Designing a minibinder for an SCP2 domain

How can a small protein grip a greasy patch whose rim carries both positive and negative charges? That is the problem posed by this site on an SCP2 domain-containing protein from Actinomycetota, where a binder must cover nonpolar side chains without stranding charged ones. All structures and binding effects here are model predictions, not experimental findings.

Target sequence: MANFLTDEWFDAMIERAAGTIASPVITMTLQQTVTTDSTVVWHTIIAGGTVQIVRGEAATADVRLVTNLATAKGINDGTVSAQRAFLDGELQIGGDLNALMAAREALAGLTLFTP

Starting binder: MKAEELLKKIGLDIKASVIKSADDVNFVLLLAVRALSKGKKPPLRKKRLDELFEFSQKAFDEAFKKYGGDPVKAAEKALELVIEKAQKIVDEDN

Co-folded model of the target and the binder:
């Protein structure tokens, strides 16, 4: 696995998203933010039966997921439970939860937080 | 009481139609525990959270069989049971 949040890691995630087929009726944009000195942001667009990961901020996002670097690294390498991080306030989820729930299958393996 | 009504009482506006599996129920349970804890930290000890997830899986599996494999009805029944249990457990821990 490429090192977390590197260009190589994003290239792999972008390729994985491009290979994912979603229901054509699901439309939503999820923005993910890892807070650090140089805060890292990207977003996932589900629309038209396809999934696309784009680096940078979305113009609009239906759902926002925010965490800090240490928590994000721990979730990524399996040493931190995303569920516990959420309950403890280390990982925050906001926005349209119905849209998030509807999109869960398409997002599997493409987010830091898998419900 | 219907799951949507229970969820709205704790500030969660989630439609029953998007809750269609045990995994969906578990995600909603996580959101409910956070809401019921009113931001306290830690909101629930690991042992109690594990008990809730085990209860949730059993409730869904039993309802799934009872309702002839209808996942939406199973999830609704499981949520009714698990949110009530979550409220009791959260109250006991606080």
């Amino acid at each position: 696995m490429a090192n977390f949040l590197t260009d190589e890691w994003f290239d792999a995630m972008i390729e994985r998203a491009a290979g994912t087929i979603a229901s054509p009726v699901i439309t939503m944009t999820l923005q993910q933010t890892v807070t650090t000195d140089s805060t890292v942001v990207w977003h996932t667009i589900i629309a038209g039966g396809t999934v696309q990961i784009v680096r940078g901020e979305a113009a609009t996002a239906d759902v926002r997921l925010v965490t800090n670097l240490a928590t994000a690294k721990g979730i990524n390498d399996g040493t931190v439970s995303a569920q516990r991080a959420f309950l403890d306030g280390e990982l925050q989820i906001g926005g349209d939860l119905n849209a998030l729930m509807a999109a869960r299958e398409a997002l599997a393996g493409l987010t830091l937080f898998t419900p | 009481m219907k799951a949507e009504e229970l969820l709205k009482k704790i500030g969660l506006d989630i439609k029953a139609s998007v809750i269609k599996s045990a995994d969906d129920v578990n995600f909603v349970l996580l959101l409910a525990v956070r809401a019921l804890s009113k931001g306290k930290k830690p909101p629930l000890r690991k042992k109690r959270l594990d008990e809730l997830f085990e209860f949730s899986q059993k409730a869904f599996d039993e309802a799934f069989k009872k309702y002839g494999g209808d996942p939406v009805k199973a999830a609704e029944k499981a949520l009714e049971l698990v949110i009530e249990k979550a409220q009791k457990i959260v109250d006991e821990d606080n």

Each design adds mutations to the current lead, initially the starting binder. Mutated residues always belong to the binder.

1. F27 and R34, in helix 2, lie against target residues including M101 and F86 respectively, and L49 in helix 3 touches target L87. Can the F27W, R34L, L49D variant out-bind the current lead? Result: No, it is predicted to fall far short. The pose shifts, W27 leaves target L100, M101 and P115, and L34 loses target L87, although D49 forms a salt bridge with target R84. The larger ring may fit poorly, but no mutation is tested alone.

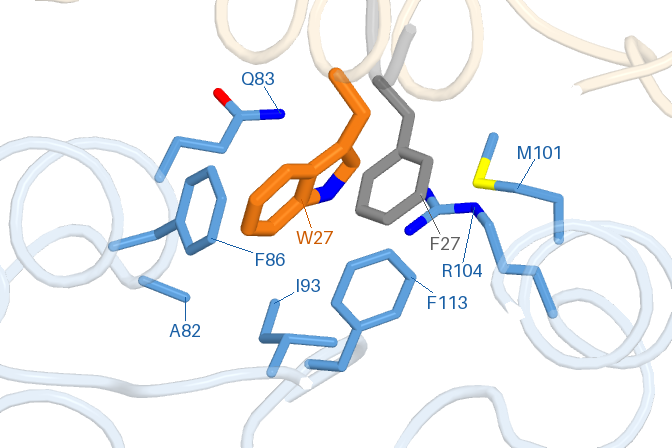
F27W among target residues including F86, I93 and F113, with the old side chain gray, the new one orange and the target's residues blue. These views use one predicted model apiece and draw its polar contacts as dashes; a bond that most other predictions lack is treated as absent in the text.

2. Loop residue D13 hydrogen-bonds through its backbone to target N98. What does D13Y do to complex formation? Result: It is predicted to leave it essentially unaffected. Y13 keeps the bond, probably because it does not depend on the side chain.

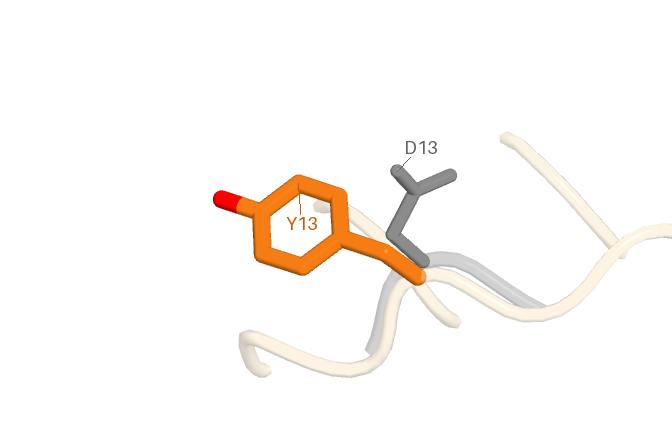
D13Y, with no target residue near enough to draw.

3. In the loops, I14 rests on target L97 and R45 grazes target R84, while L30 in helix 2 contacts target Q83, F86, L87 and F113. How does the I14H, L30F, R45D variant bind compared with the current lead? Result: Far more weakly, in the prediction. No reliable pose emerges, so crowding by F30 is only one possible cause.

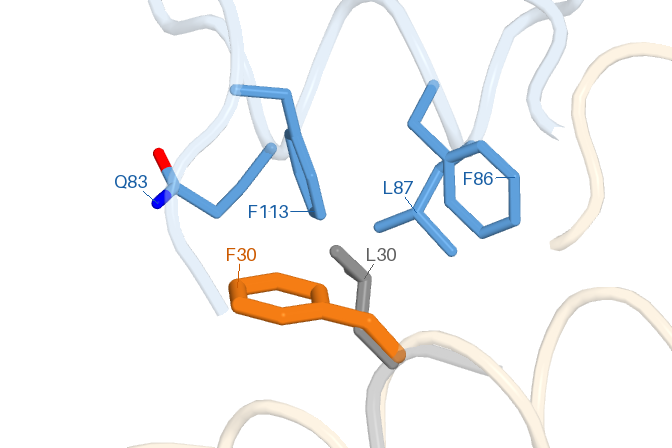
L30F beside target Q83, F86, L87 and F113.

4. Loop residue I19 brushes target M101, F27 covers target I93, L100, M101, F113 and P115, and L30 sits by target F86. Do I19M, F27L and L30R reduce the binder's hold? Result: Yes, the predicted hold is reduced. M19 stays marginal, L27 keeps only target M101 and P115, and R30 loses target F113. Thinner coverage of the nonpolar patch may be responsible.

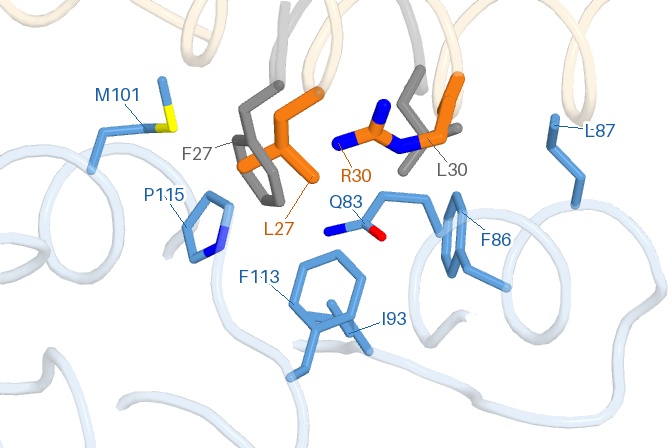
F27L and L30R near target F86, L87, M101, F113 and P115.

5. L30 meets both polar Q83 and nonpolar F86, L87 and F113 on the target. Is the L30Q variant a stronger binder than the current lead, or a weaker one? Result: Neither; predicted binding is about equal. Q30 loses target F113 but keeps the other partners, suggesting that a polar side chain of similar size can serve here.

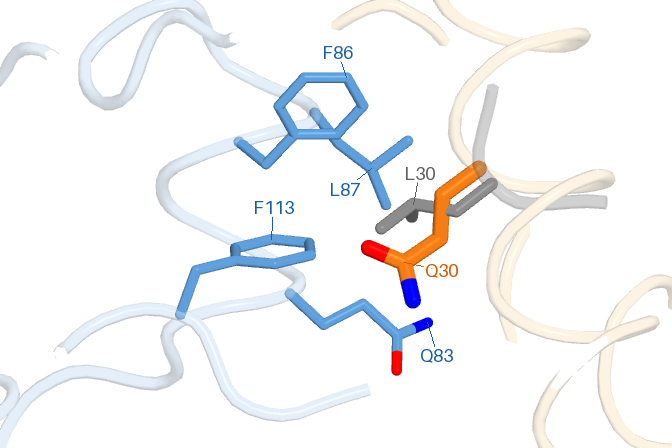
L30Q beside target Q83, F86, L87 and F113.

6. D13 reaches target N98 through its backbone. Does D13E, which lengthens the side chain, leave the target more firmly bound? Result: No, about as firmly, by prediction. The bond persists, again suggesting that this side chain matters little.

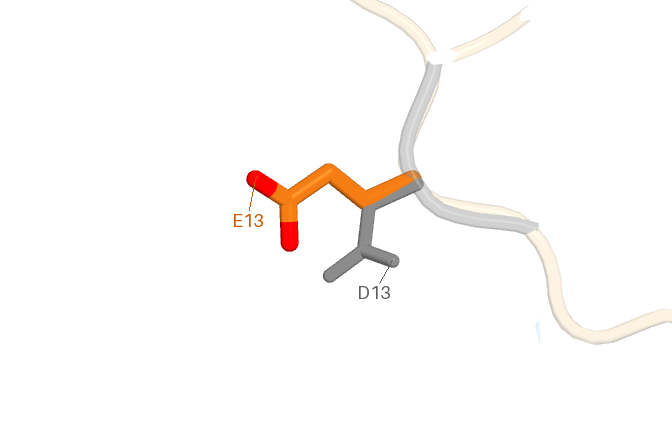
D13E, with no target residue within drawing range.

7. Loop residue K15 leans on target N98 and bonds to it through the backbone, F53 in helix 3 touches target Q83, and L81 in helix 4 has no steady target contact. Can the K15S, F53Y, L81P variant out-bind the current lead? Result: Yes, it is predicted to, and it becomes the current lead. S15 keeps the backbone bond, Y53 only skims target Q83, and P81 makes no lasting contact. Binder I14 and L31 gain target M101 and L97 respectively, while F27 loses target L100. These contacts do not clearly explain the gain or single out a mutation.

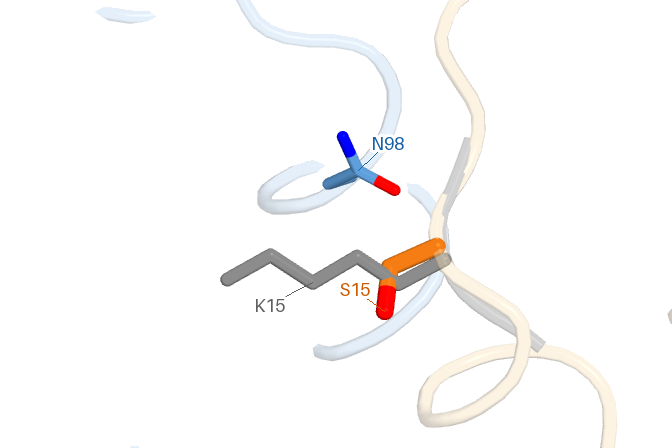
K15S beside target N98.

8. D24 in helix 2 touches target M101 and forms a salt bridge with target R104, L30 lies on the nonpolar patch, and K46 in helix 3 grazes target R84. How do D24M, L30V and K46S affect complex formation? Result: It is predicted to be strongly disfavoured. M24 touches target R104 without pairing its charge, V30 loses target F113, and S46 stays peripheral. The lost salt bridge and valine's poor fit in helices are both plausible causes.

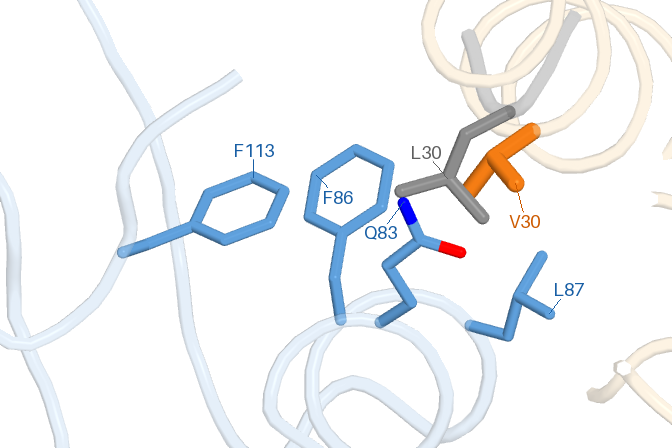
L30V beside target Q83, F86, L87 and F113.

9. L49 rests on target L87, next to the acidic D88. How does the L49R variant bind compared with the current lead? Result: It is predicted to bind more tightly and becomes the current lead. R49 still lies against target L87, hydrogen-bonds to its backbone and forms a salt bridge with target D88, as binder K46 now does too. Arginine probably suits this boundary because it combines a nonpolar stem with a charged tip.

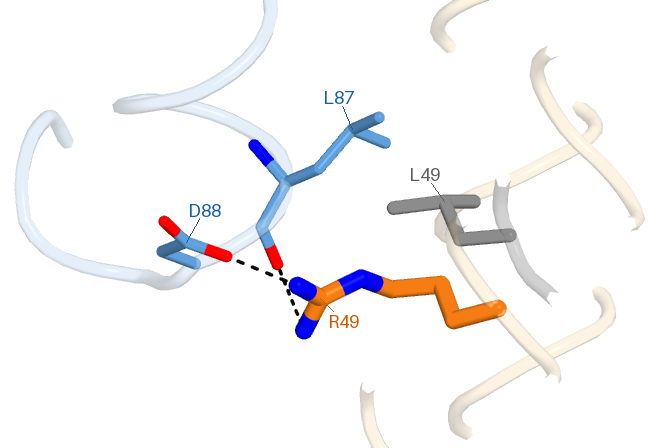
L49R near target L87 and D88, with the old binder laid onto the new pose.

10. S15 bonds to target N98, R49 engages target L87 and D88, and Y53 now lies against target R84 and L87. Do S15K, R49T and Y53F reduce the binder's hold? Result: Yes, the predicted hold drops sharply. K15 adds packing against target N98, but T49 trades its partners for a hydrogen bond to target R84, and F53 has no stable contact. Helix 3 appears to lose much of its footing.

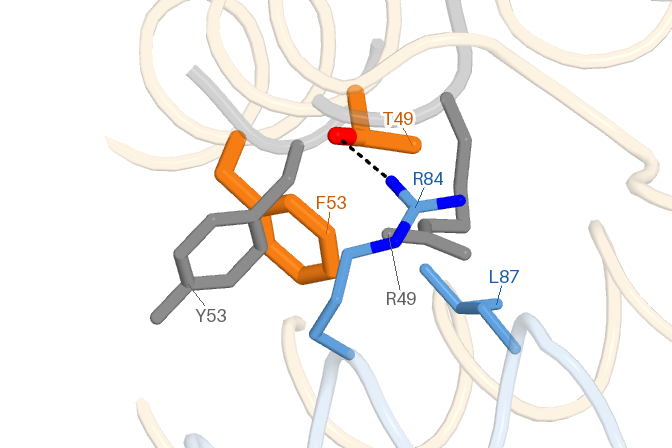
R49T and Y53F near target R84 and L87, with the old binder laid onto the new pose.

11. D13 bonds to target N98, while R49 and Y53 share target L87. Is the D13N, R49T, Y53F variant stronger or weaker than the current lead? Result: Much weaker, by prediction. N13 keeps the backbone bond, T49 again turns to target R84, and F53 disengages. The helix 3 pair of mutations, shared with design 10, is the likely cause.

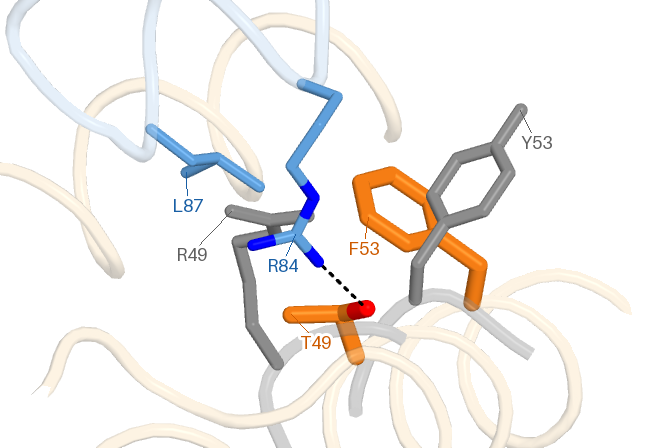
R49T and Y53F beside target R84 and L87, with the old binder superposed on the new pose.

12. D24 pairs with target R104, F27 covers target L100, M101, F113 and P115, and Y53 contacts target R84 and L87. Do D24E, F27H and Y53H leave the target more firmly bound? Result: No, far less firmly in the model, which finds no dependable pose. Polar histidine may suit the greasy surroundings of position 27 poorly, though the mutations cannot be separated.

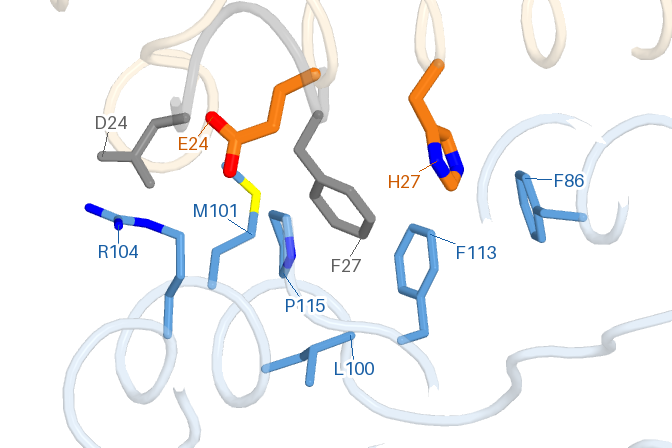
F27H and D24E near target M101, R104 and F113, with the variant laid onto the earlier design's pose.

13. Loop residue V18 touches target N98 and M101, while D24 and helix 3's E54 form salt bridges with target R104 and R84 respectively. Can the V18A, D24Y, E54D variant out-bind the current lead? Result: No, it is predicted to fall far short, and its placement is uncertain. Reduced packing and disrupted charge pairing could both contribute.

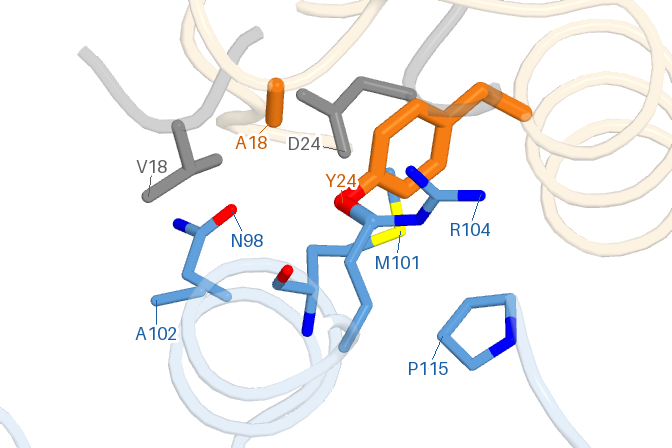
D24Y and V18A near target N98, M101 and R104.

14. L30 contacts target Q83, F86, L87 and F113 from within helix 2. What does L30P do to complex formation? Result: It is predicted to be strongly disfavoured. P30 keeps only target F86 and L87, and binder I14, V18 and D23 lose contacts too. Since glutamine is tolerated here, proline probably acts by distorting the helix.

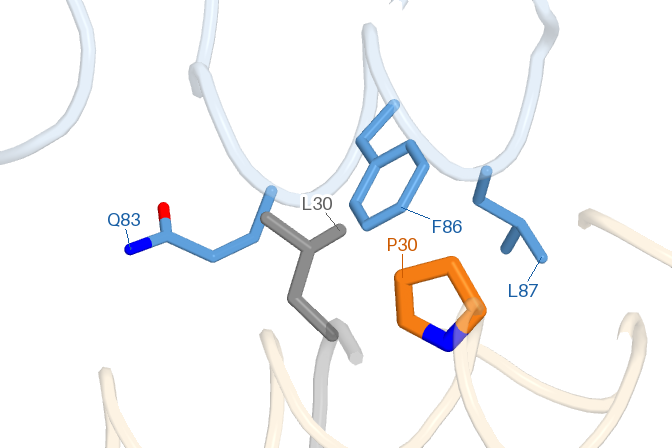
L30P near target Q83, F86 and L87, with the old binder laid onto the new pose.

15. S15 bonds to target N98, G39 in helix 2 has no regular target contact, and R49 grips target L87 and D88. How does the S15K, G39S, R49T variant bind compared with the current lead? Result: About equally in the prediction, so the lead is unchanged. K15 adds packing against target N98, S39 stays clear, and T49 merely brushes target L87. The contacts do not explain why losing arginine is tolerated. Y53 is retained, which points to Y53F, at least alongside R49T, in the losses of designs 10 and 11.

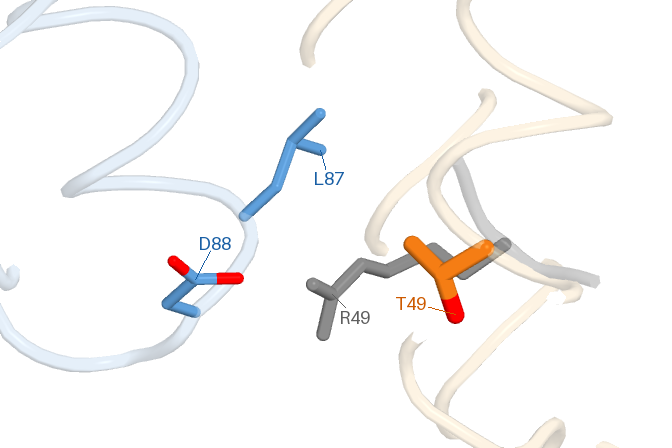
R49T beside target L87 and D88.

16. R34 lies across target F86 and L87 and hydrogen-bonds to the F86 backbone. Does R34Q reduce the binder's hold? Result: Yes, the predicted hold is greatly reduced. Q34 hardly reaches either residue and loses the bond, suggesting that arginine's length and hydrogen-bonding tip both matter.

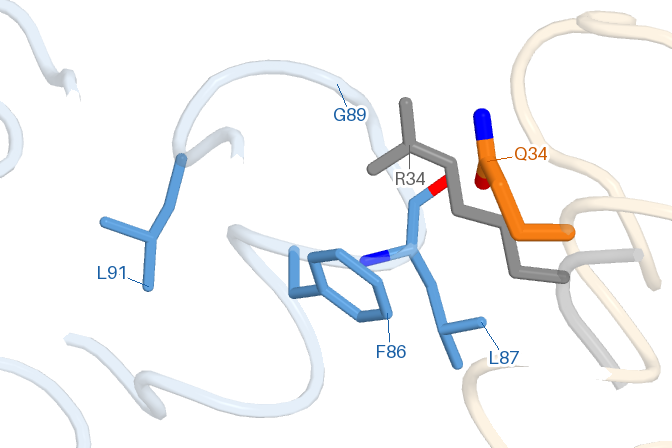
R34Q near target F86, L87, G89 and L91.

The best design overall is design 9, which carries K15S, L49R, F53Y and L81P. It is predicted to bind far better than the starting binder, with a confidently modelled interface.

Final binder: MKAEELLKKIGLDISASVIKSADDVNFVLLLAVRALSKGKKPPLRKKRRDELYEFSQKAFDEAFKKYGGDPVKAAEKALEPVIEKAQKIVDEDN

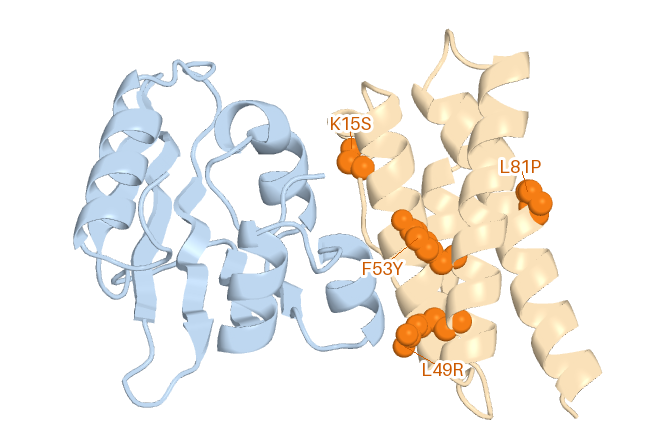
The whole final complex, with the target pale blue, the binder pale orange and side chains that differ from the start as orange spheres.

What does this target want from a binder? The predictions favor an intact helix 2 across the nonpolar patch, with phenylalanine at binder position 27, leucine or glutamine at 30, and arginine at 34 reaching the backbone of target F86. At the rim, they favor acidic D23 and D24 facing target R104, and D50 and E54 facing target R84, although none of these is tested alone. On helix 3, they favor arginine over leucine at 49, beside target L87 and D88, and probably tyrosine at 53; threonine at 49 is tolerated in one design that keeps Y53. The loop binds target N98 largely through its backbone, leaving side chains 13 and 15 fairly free.

The clearest things to avoid are proline at 30 and shortening R34 to glutamine. Replacing F27 or D24, or combining R49T with Y53F, also accompanies weaker predicted binding, but only in designs with several mutations.